# Tuning a minibinder against a NIPSNAP domain-containing protein

The target was a NIPSNAP domain-containing protein from Alphaproteobacteria.

Target sequence: MPHYQTELYSAKPAWLALSRQGRQQFFTAIGSAMPALSALGVELITFGKVDQSKLHAASQTFFAVWRCPDATALEALVSGIAQSGWHEYFDTINAGGKGTDFAGHLTQLGEAA

Starting binder: NEEEERKAKERYISFAEIILEALEKRKSGGDEELIQEIRELIEELKEAEDEEEIQSLRMEIVMALPKLARQ

Co-folded model of the target and the binder:
Amino acid sequence: MPHYQTELYSAKPAWLALSRQGRQQFFTAIGSAMPALSALGVELITFGKVDQSKLHAASQTFFAVWRCPDATALEALVSGIAQSGWHEYFDTINAGGKGTDFAGHLTQLGEAA
Amino acid sequence: NEEEERKAKERYISFAEIILEALEKRKSGGDEELIQEIRELIEELKEAEDEEEIQSLRMEIVMALPKLARQ
């Protein structure tokens, strides 16, 4: 069963202060990192702006959803993002773990301590 | 500027090492020569100071890593 990583994030003052060229250099670095993540079997499923008009919407501006083949890839993704300098520029909340099916999740909820 | 470029290089090296370590733990057979080639490229990148050399080495690593996914 795949592992999934959800990120919610907002720009920090350091990002807001970064020049156009500085932002472009960071985007280039992100682009060059994607093949390495793909080698681990990590897939970026989607990303976008949080729809703030929805009930209980997150306060963060953006979201991303990743799929990883196993826990090792999930750990490498989370650690790799941290080492990339991402958190200097984006205040991020992570929510990741092993996926399950609907019945499996109802079991998890029923057993919550 | 030079400080921003130095930070970007160091960040990519740290990132690449994390990914390569994870690939080594996956126990994919037949990858040892390619993993070693990528490690050598990373070591060359650590020593590189010329911007053209840095970009060339980063591109070599970028092109090499996906080959591990073929296993």

All structures and effects on binding were computed rather than measured, and may be mistaken.

## Binder helices 1 and 3

The first mutant combined Y12→W and I18→L in binder helix 1. Y12 had no steady contact with the target, while I18 lay against target A76, S79 and Q83. The pair gave a predicted loss, so the starting design remained the parent sequence. The mutant could not be placed reliably on the target, and neither substitution could be singled out.

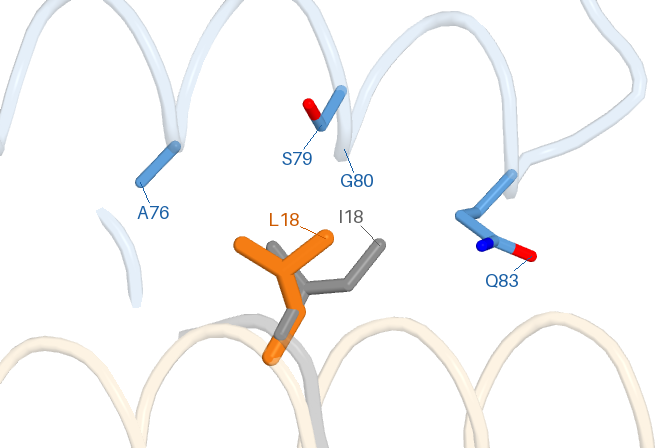
Binder I18→L beside target A76, S79, G80 and Q83, with the old side chain gray, the new one orange and target residues blue. Only one of the repeated predictions is pictured each time, with dashes for its possible hydrogen bonds; some don't hold up in repeat predictions, and the text doesn't count them.

In helix 3, R58→F replaced an arginine that hydrogen-bonded to target S32. This was computed to be unfavorable, with no dependable bound arrangement. Phenylalanine cannot supply that hydrogen bond, which may have contributed.

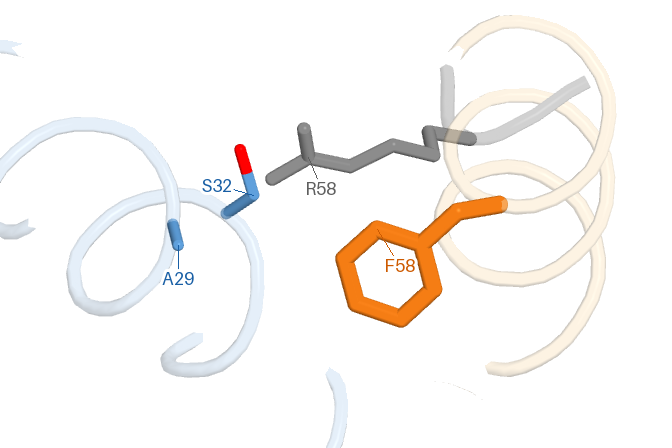
Binder R58→F near target A29 and S32.

F15→T changed a ring that sat among target A33, A36, L37 and G80. A predicted loss followed, and the binder's placement became uncertain. Alanine and glycine leave room on a helix surface for a large side chain, and threonine was probably too small and polar to fill it.

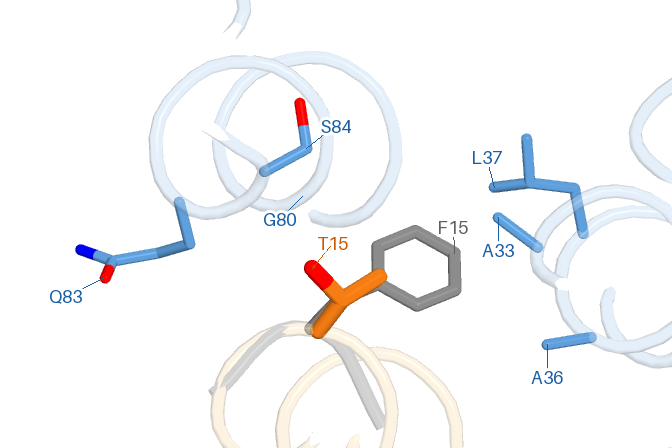
Binder F15→T among target A33, A36, L37 and G80.

The next mutant paired R26→Y with V62→H. R26 had rested on target L40 and hydrogen-bonded to the backbone of A39 and L40, while V62 touched target P35. The combination was computed to be unfavorable and yielded no trustworthy complex. Disrupted backbone bonds or a polar ring against proline could each have been responsible.

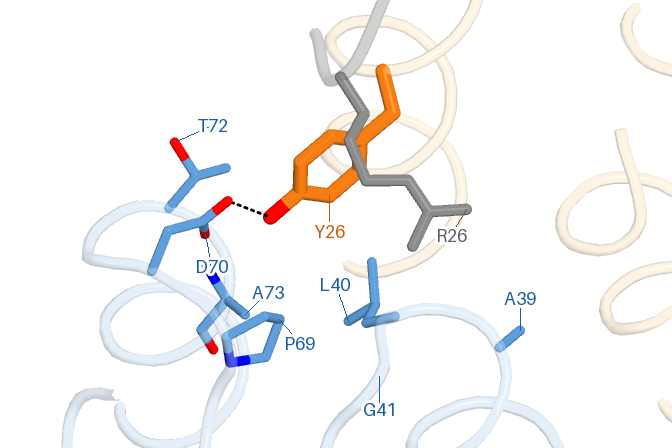
Binder R26→Y near target A39, L40, D70 and T72.

I19→W enlarged a side chain that met target A36 and L40. The result was a predicted loss, without a well-defined binding mode. An indole may have been too bulky to fit between the helices.

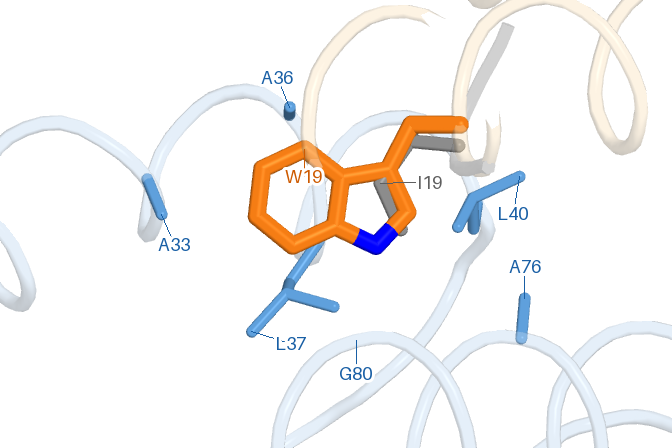
Binder I19→W facing target A36, L37, L40 and A76.

I19→N offered the same target residues, A36 and L40, an amide of roughly isoleucine's size. It too was computed to be unfavorable, and its contacts could not be assigned. Burying an amide among nonpolar side chains would probably cost hydrogen bonds to water with little in return.

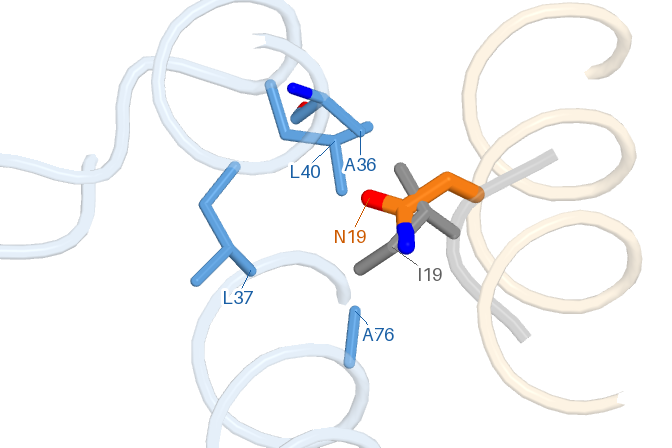
Binder I19→N facing target A36, L37, L40 and A76.

## Along helix 1, from target Q83 to L40

Still on the starting design, S14→G removed a side chain that leaned on target Q83. This brought a large predicted gain, and the mutant became the parent sequence. G14 only grazed Q83. Glycine usually destabilizes a helix, so some compensation seemed likely, perhaps relief of crowding against the target, although the contacts did not establish this.

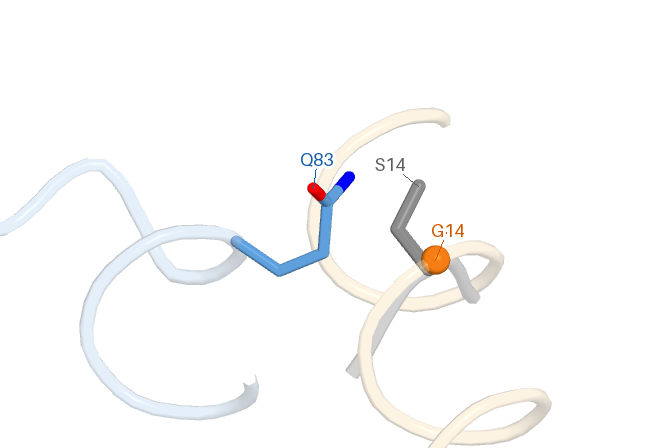
Binder S14→G opposite target Q83.

L23→V and R26→Q were then made together. In the new parent sequence both original residues touched target L40, and R26 also hydrogen-bonded to its backbone. The prediction was essentially unchanged, and the pair was not kept. V23 met target A39 instead, while Q26 preserved both L40 interactions, touched target T72 and hydrogen-bonded to D70. Binder I19 lost target A36, so gains and losses may have canceled.

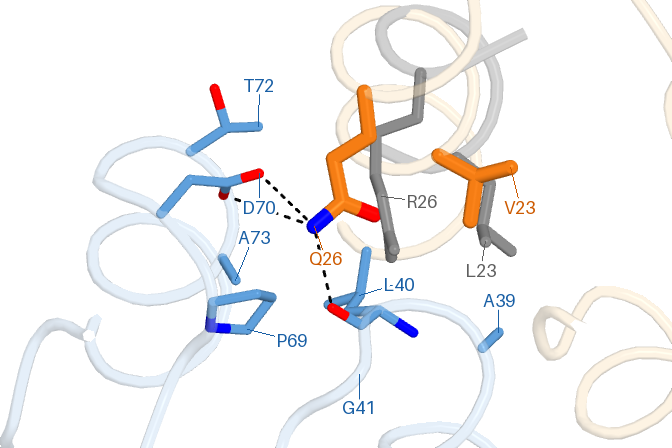
Binder L23→V and R26→Q near target A39, L40, D70 and T72.

Another mutant joined I19→V, shortening the residue against target A36 and L40, with R58→F, where arginine now only brushed target A29 and S32. The predicted loss was large. V19 kept both partners, and F58 settled against target S32 and A33. Binder V62 picked up target P35, while binder P66 moved from P35 to A39. This suggested a shift of helix 3, though the cost could not be divided between the substitutions.

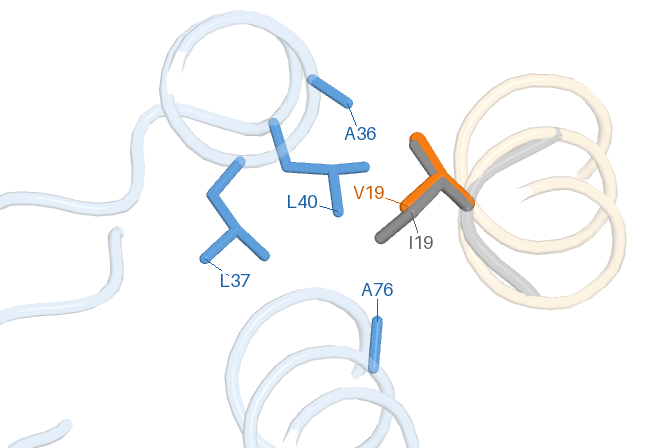
Binder I19→V beside target A36, L37, L40 and A76.

I18→V came with E51→M. I18 had spanned target A76, S79, G80 and Q83, whereas E51, in helix 3, had no consistent target partner. The pair was computed to be favorable, and both joined G14 in the parent sequence. V18 retained only A76 and S79, M51 stayed off the interface, and binder R11 gained packing and a hydrogen bond with target Y89. A smaller residue 18 may have let helix 1 settle differently, but an indirect contribution from M51 could not be excluded.

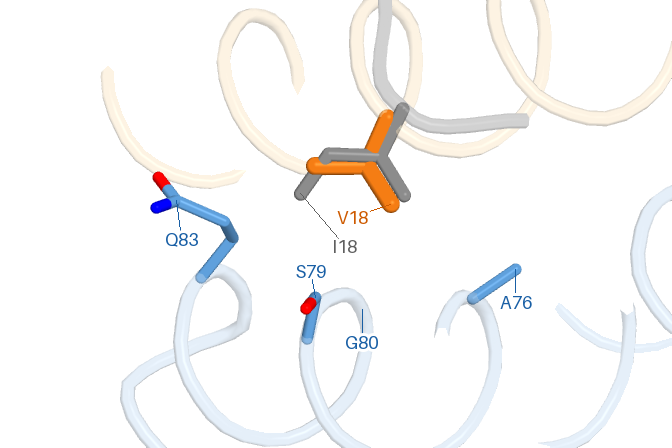
Binder I18→V against target A76, S79, G80 and Q83.

On this background I19→V was made alone, again at the contact with target A36 and L40. It produced a predicted loss. Valine still reached both residues, but binder R11 lost its hydrogen bond to target Y89. Isoleucine's extra carbon may have helped fill the interface and position the helix.

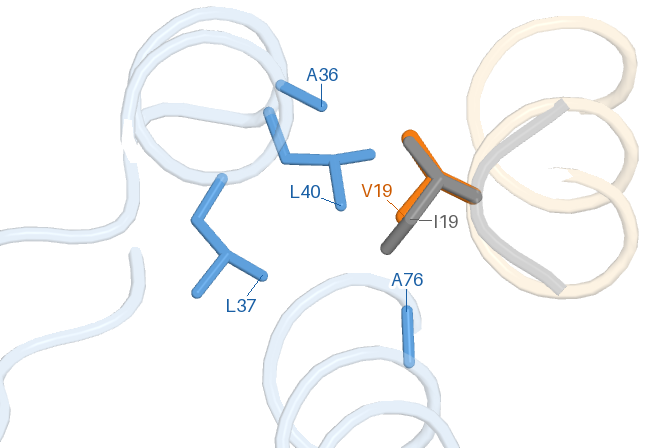
Binder I19→V with target A36, L37, L40 and A76.

R26→Q also returned alone, replacing the arginine that lay on target L40 and bonded to its backbone. The outcome was a predicted gain, and Q26 was carried forward. Both interactions persisted, so the contacts did not explain the difference. Possibly a shorter, neutral side chain made the same bond at a lower cost in desolvation and flexibility.

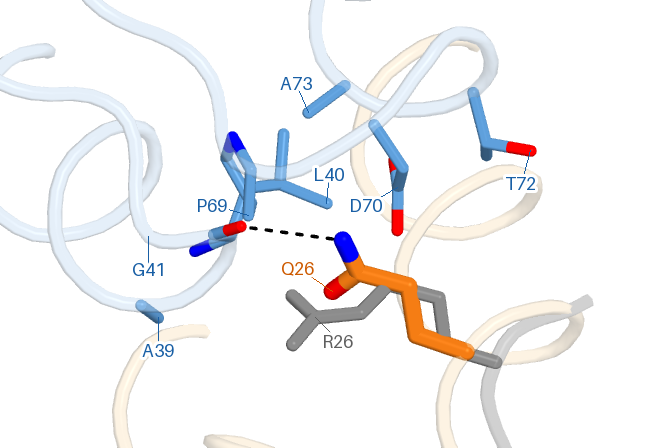
Binder R26→Q near target A39, L40, D70 and T72.

## The interface rim and the helix behind it

Y12→F was combined with R58→F. Y12 lacked a steady target contact, and R58 only skimmed target A29 and S32. This mutant was computed to be unfavorable. F12 just reached A29, and F58 lay against target A33. Binder R11, Q26 and V62 gained target Q83, T72 and P35, respectively, but binder L65 lost target A36. Every mutant carrying F58 had shown a predicted loss, suggesting that this rim suited arginine better than an aromatic ring.

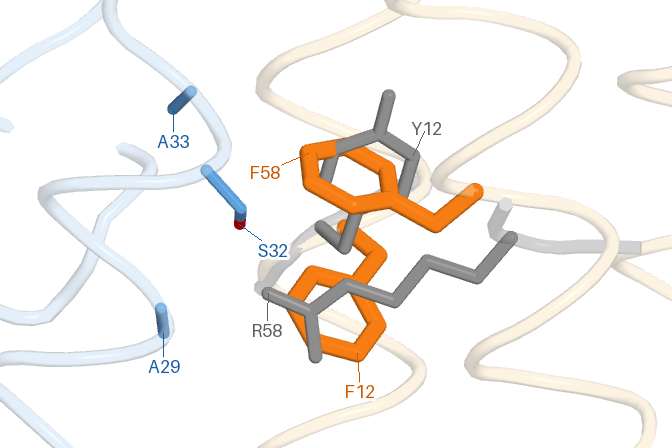
Binder Y12→F and R58→F near target A29, S32 and A33.

L34→I altered a helix 2 residue with no persistent target contact. It registered a predicted loss. I34 also stayed clear of the target, so the interface offered no explanation. Isoleucine branches next to the backbone and may have been less comfortable in the binder's own helix.

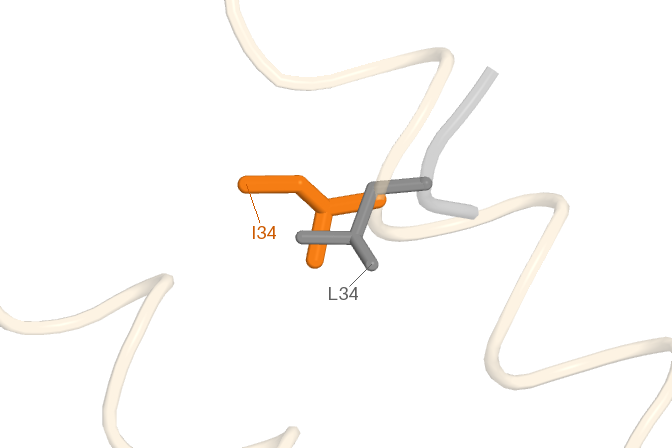
Binder L34→I, with no target residue close enough to show.

P66→V exchanged the helix 3 proline that rested on target P35. The substitution was computed to be strongly unfavorable. Valine still touched P35, but binder L23 lost target A39 and binder L65 lost target A36. Proline may have shaped the end of the helix in a way that supported those contacts.

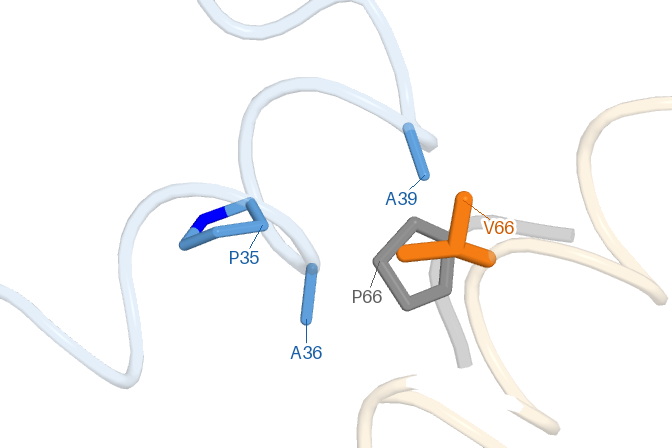
Binder P66→V beside target P35, A36 and A39.

## The patch around target L40

L23→I moved the branch point of a side chain that covered target A39 and L40. A large predicted loss resulted. I23 scarcely reached L40, and binder Q26 lost both its packing and its backbone hydrogen bond there. Leucine's shape apparently helped seat this whole end of helix 1. The earlier mutant with V23 and Q26 had kept that bond on another background, so branching near the backbone was not a sufficient explanation.

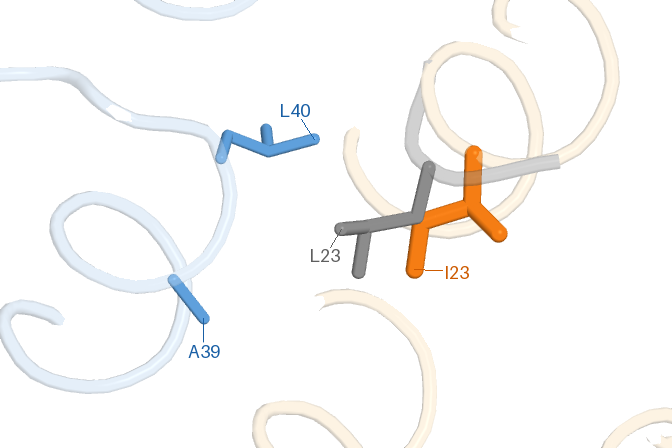
Binder L23→I against target A39 and L40.

I19→Y put a phenol ring where isoleucine met target A36 and L40. It was computed to be strongly unfavorable. Y19 kept those partners and added target L37, A76 and G80, but binder F15 gave up A36 and L37 and met target S84. The tyrosine seemed to win its contacts by displacing its neighbor.

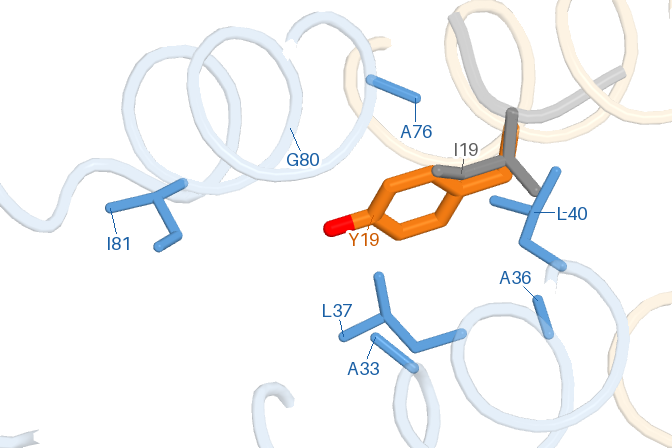
Binder I19→Y among target A36, L37, L40, A76 and G80.

A22→E introduced a longer, charged side chain where a methyl group touched target L40. The predicted loss was large, and no reliable complex emerged. Glutamate probably lacked both room and a partner for its charge beside the leucine.

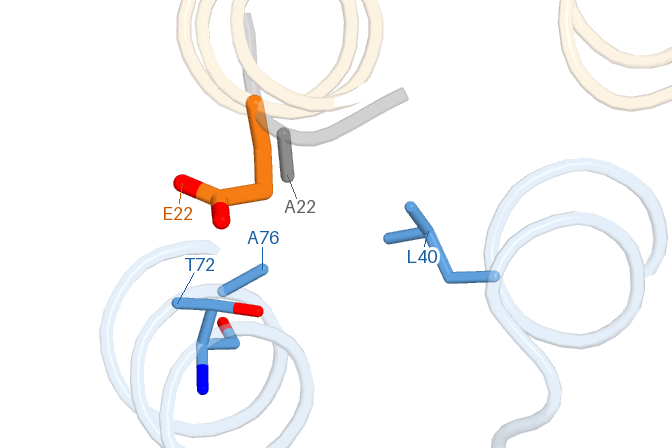
Binder A22→E near target L40, T72 and A76.

## The interface as a whole

The best design carried S14→G, I18→V, R26→Q and E51→M. It showed a large predicted gain over the start, with a confidently modeled interface.

Final binder: NEEEERKAKERYIGFAEVILEALEKQKSGGDEELIQEIRELIEELKEAEDMEEIQSLRMEIVMALPKLARQ

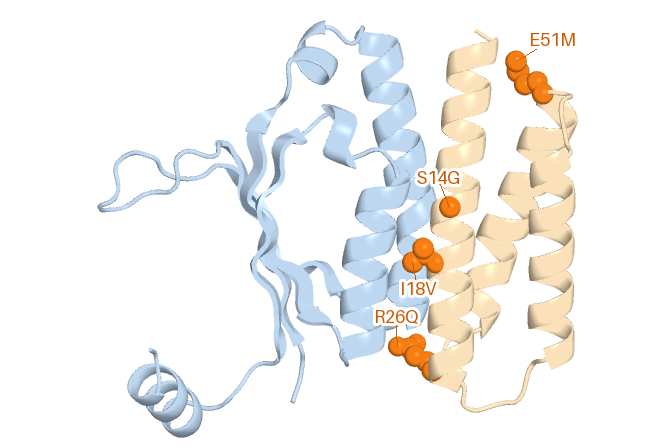
The final complex, with the target pale blue, the binder pale orange and the side chains that differ from the start as orange spheres.

The predictions favored a closely fitted nonpolar face on binder helix 1. It placed the F15 ring among target A33, A36, L37 and G80, with I19, a small A22 and L23 around target L40. Isoleucine at 19 outperformed every smaller, polar or aromatic alternative tried. Toward target A76, S79 and Q83, less bulk was preferred, clearly for G14 and tentatively for V18, which was never separated from M51.

Polar contacts flanked this face. Binder K7 and R11, which were never varied, formed salt bridges with target E88, and neutral Q26 was preferred over arginine for bonding to the target's L40 backbone. Alongside, binder L65, P66 and A69 covered target A36, P35 and A39, respectively.

The predictions argued against threonine at binder position 15, glutamate at 22 and phenylalanine at 58, and against even isoleucine at 23 or 34 and valine at 66. Overall, they favored side chains that left their neighbors well seated over those that simply touched more of the target.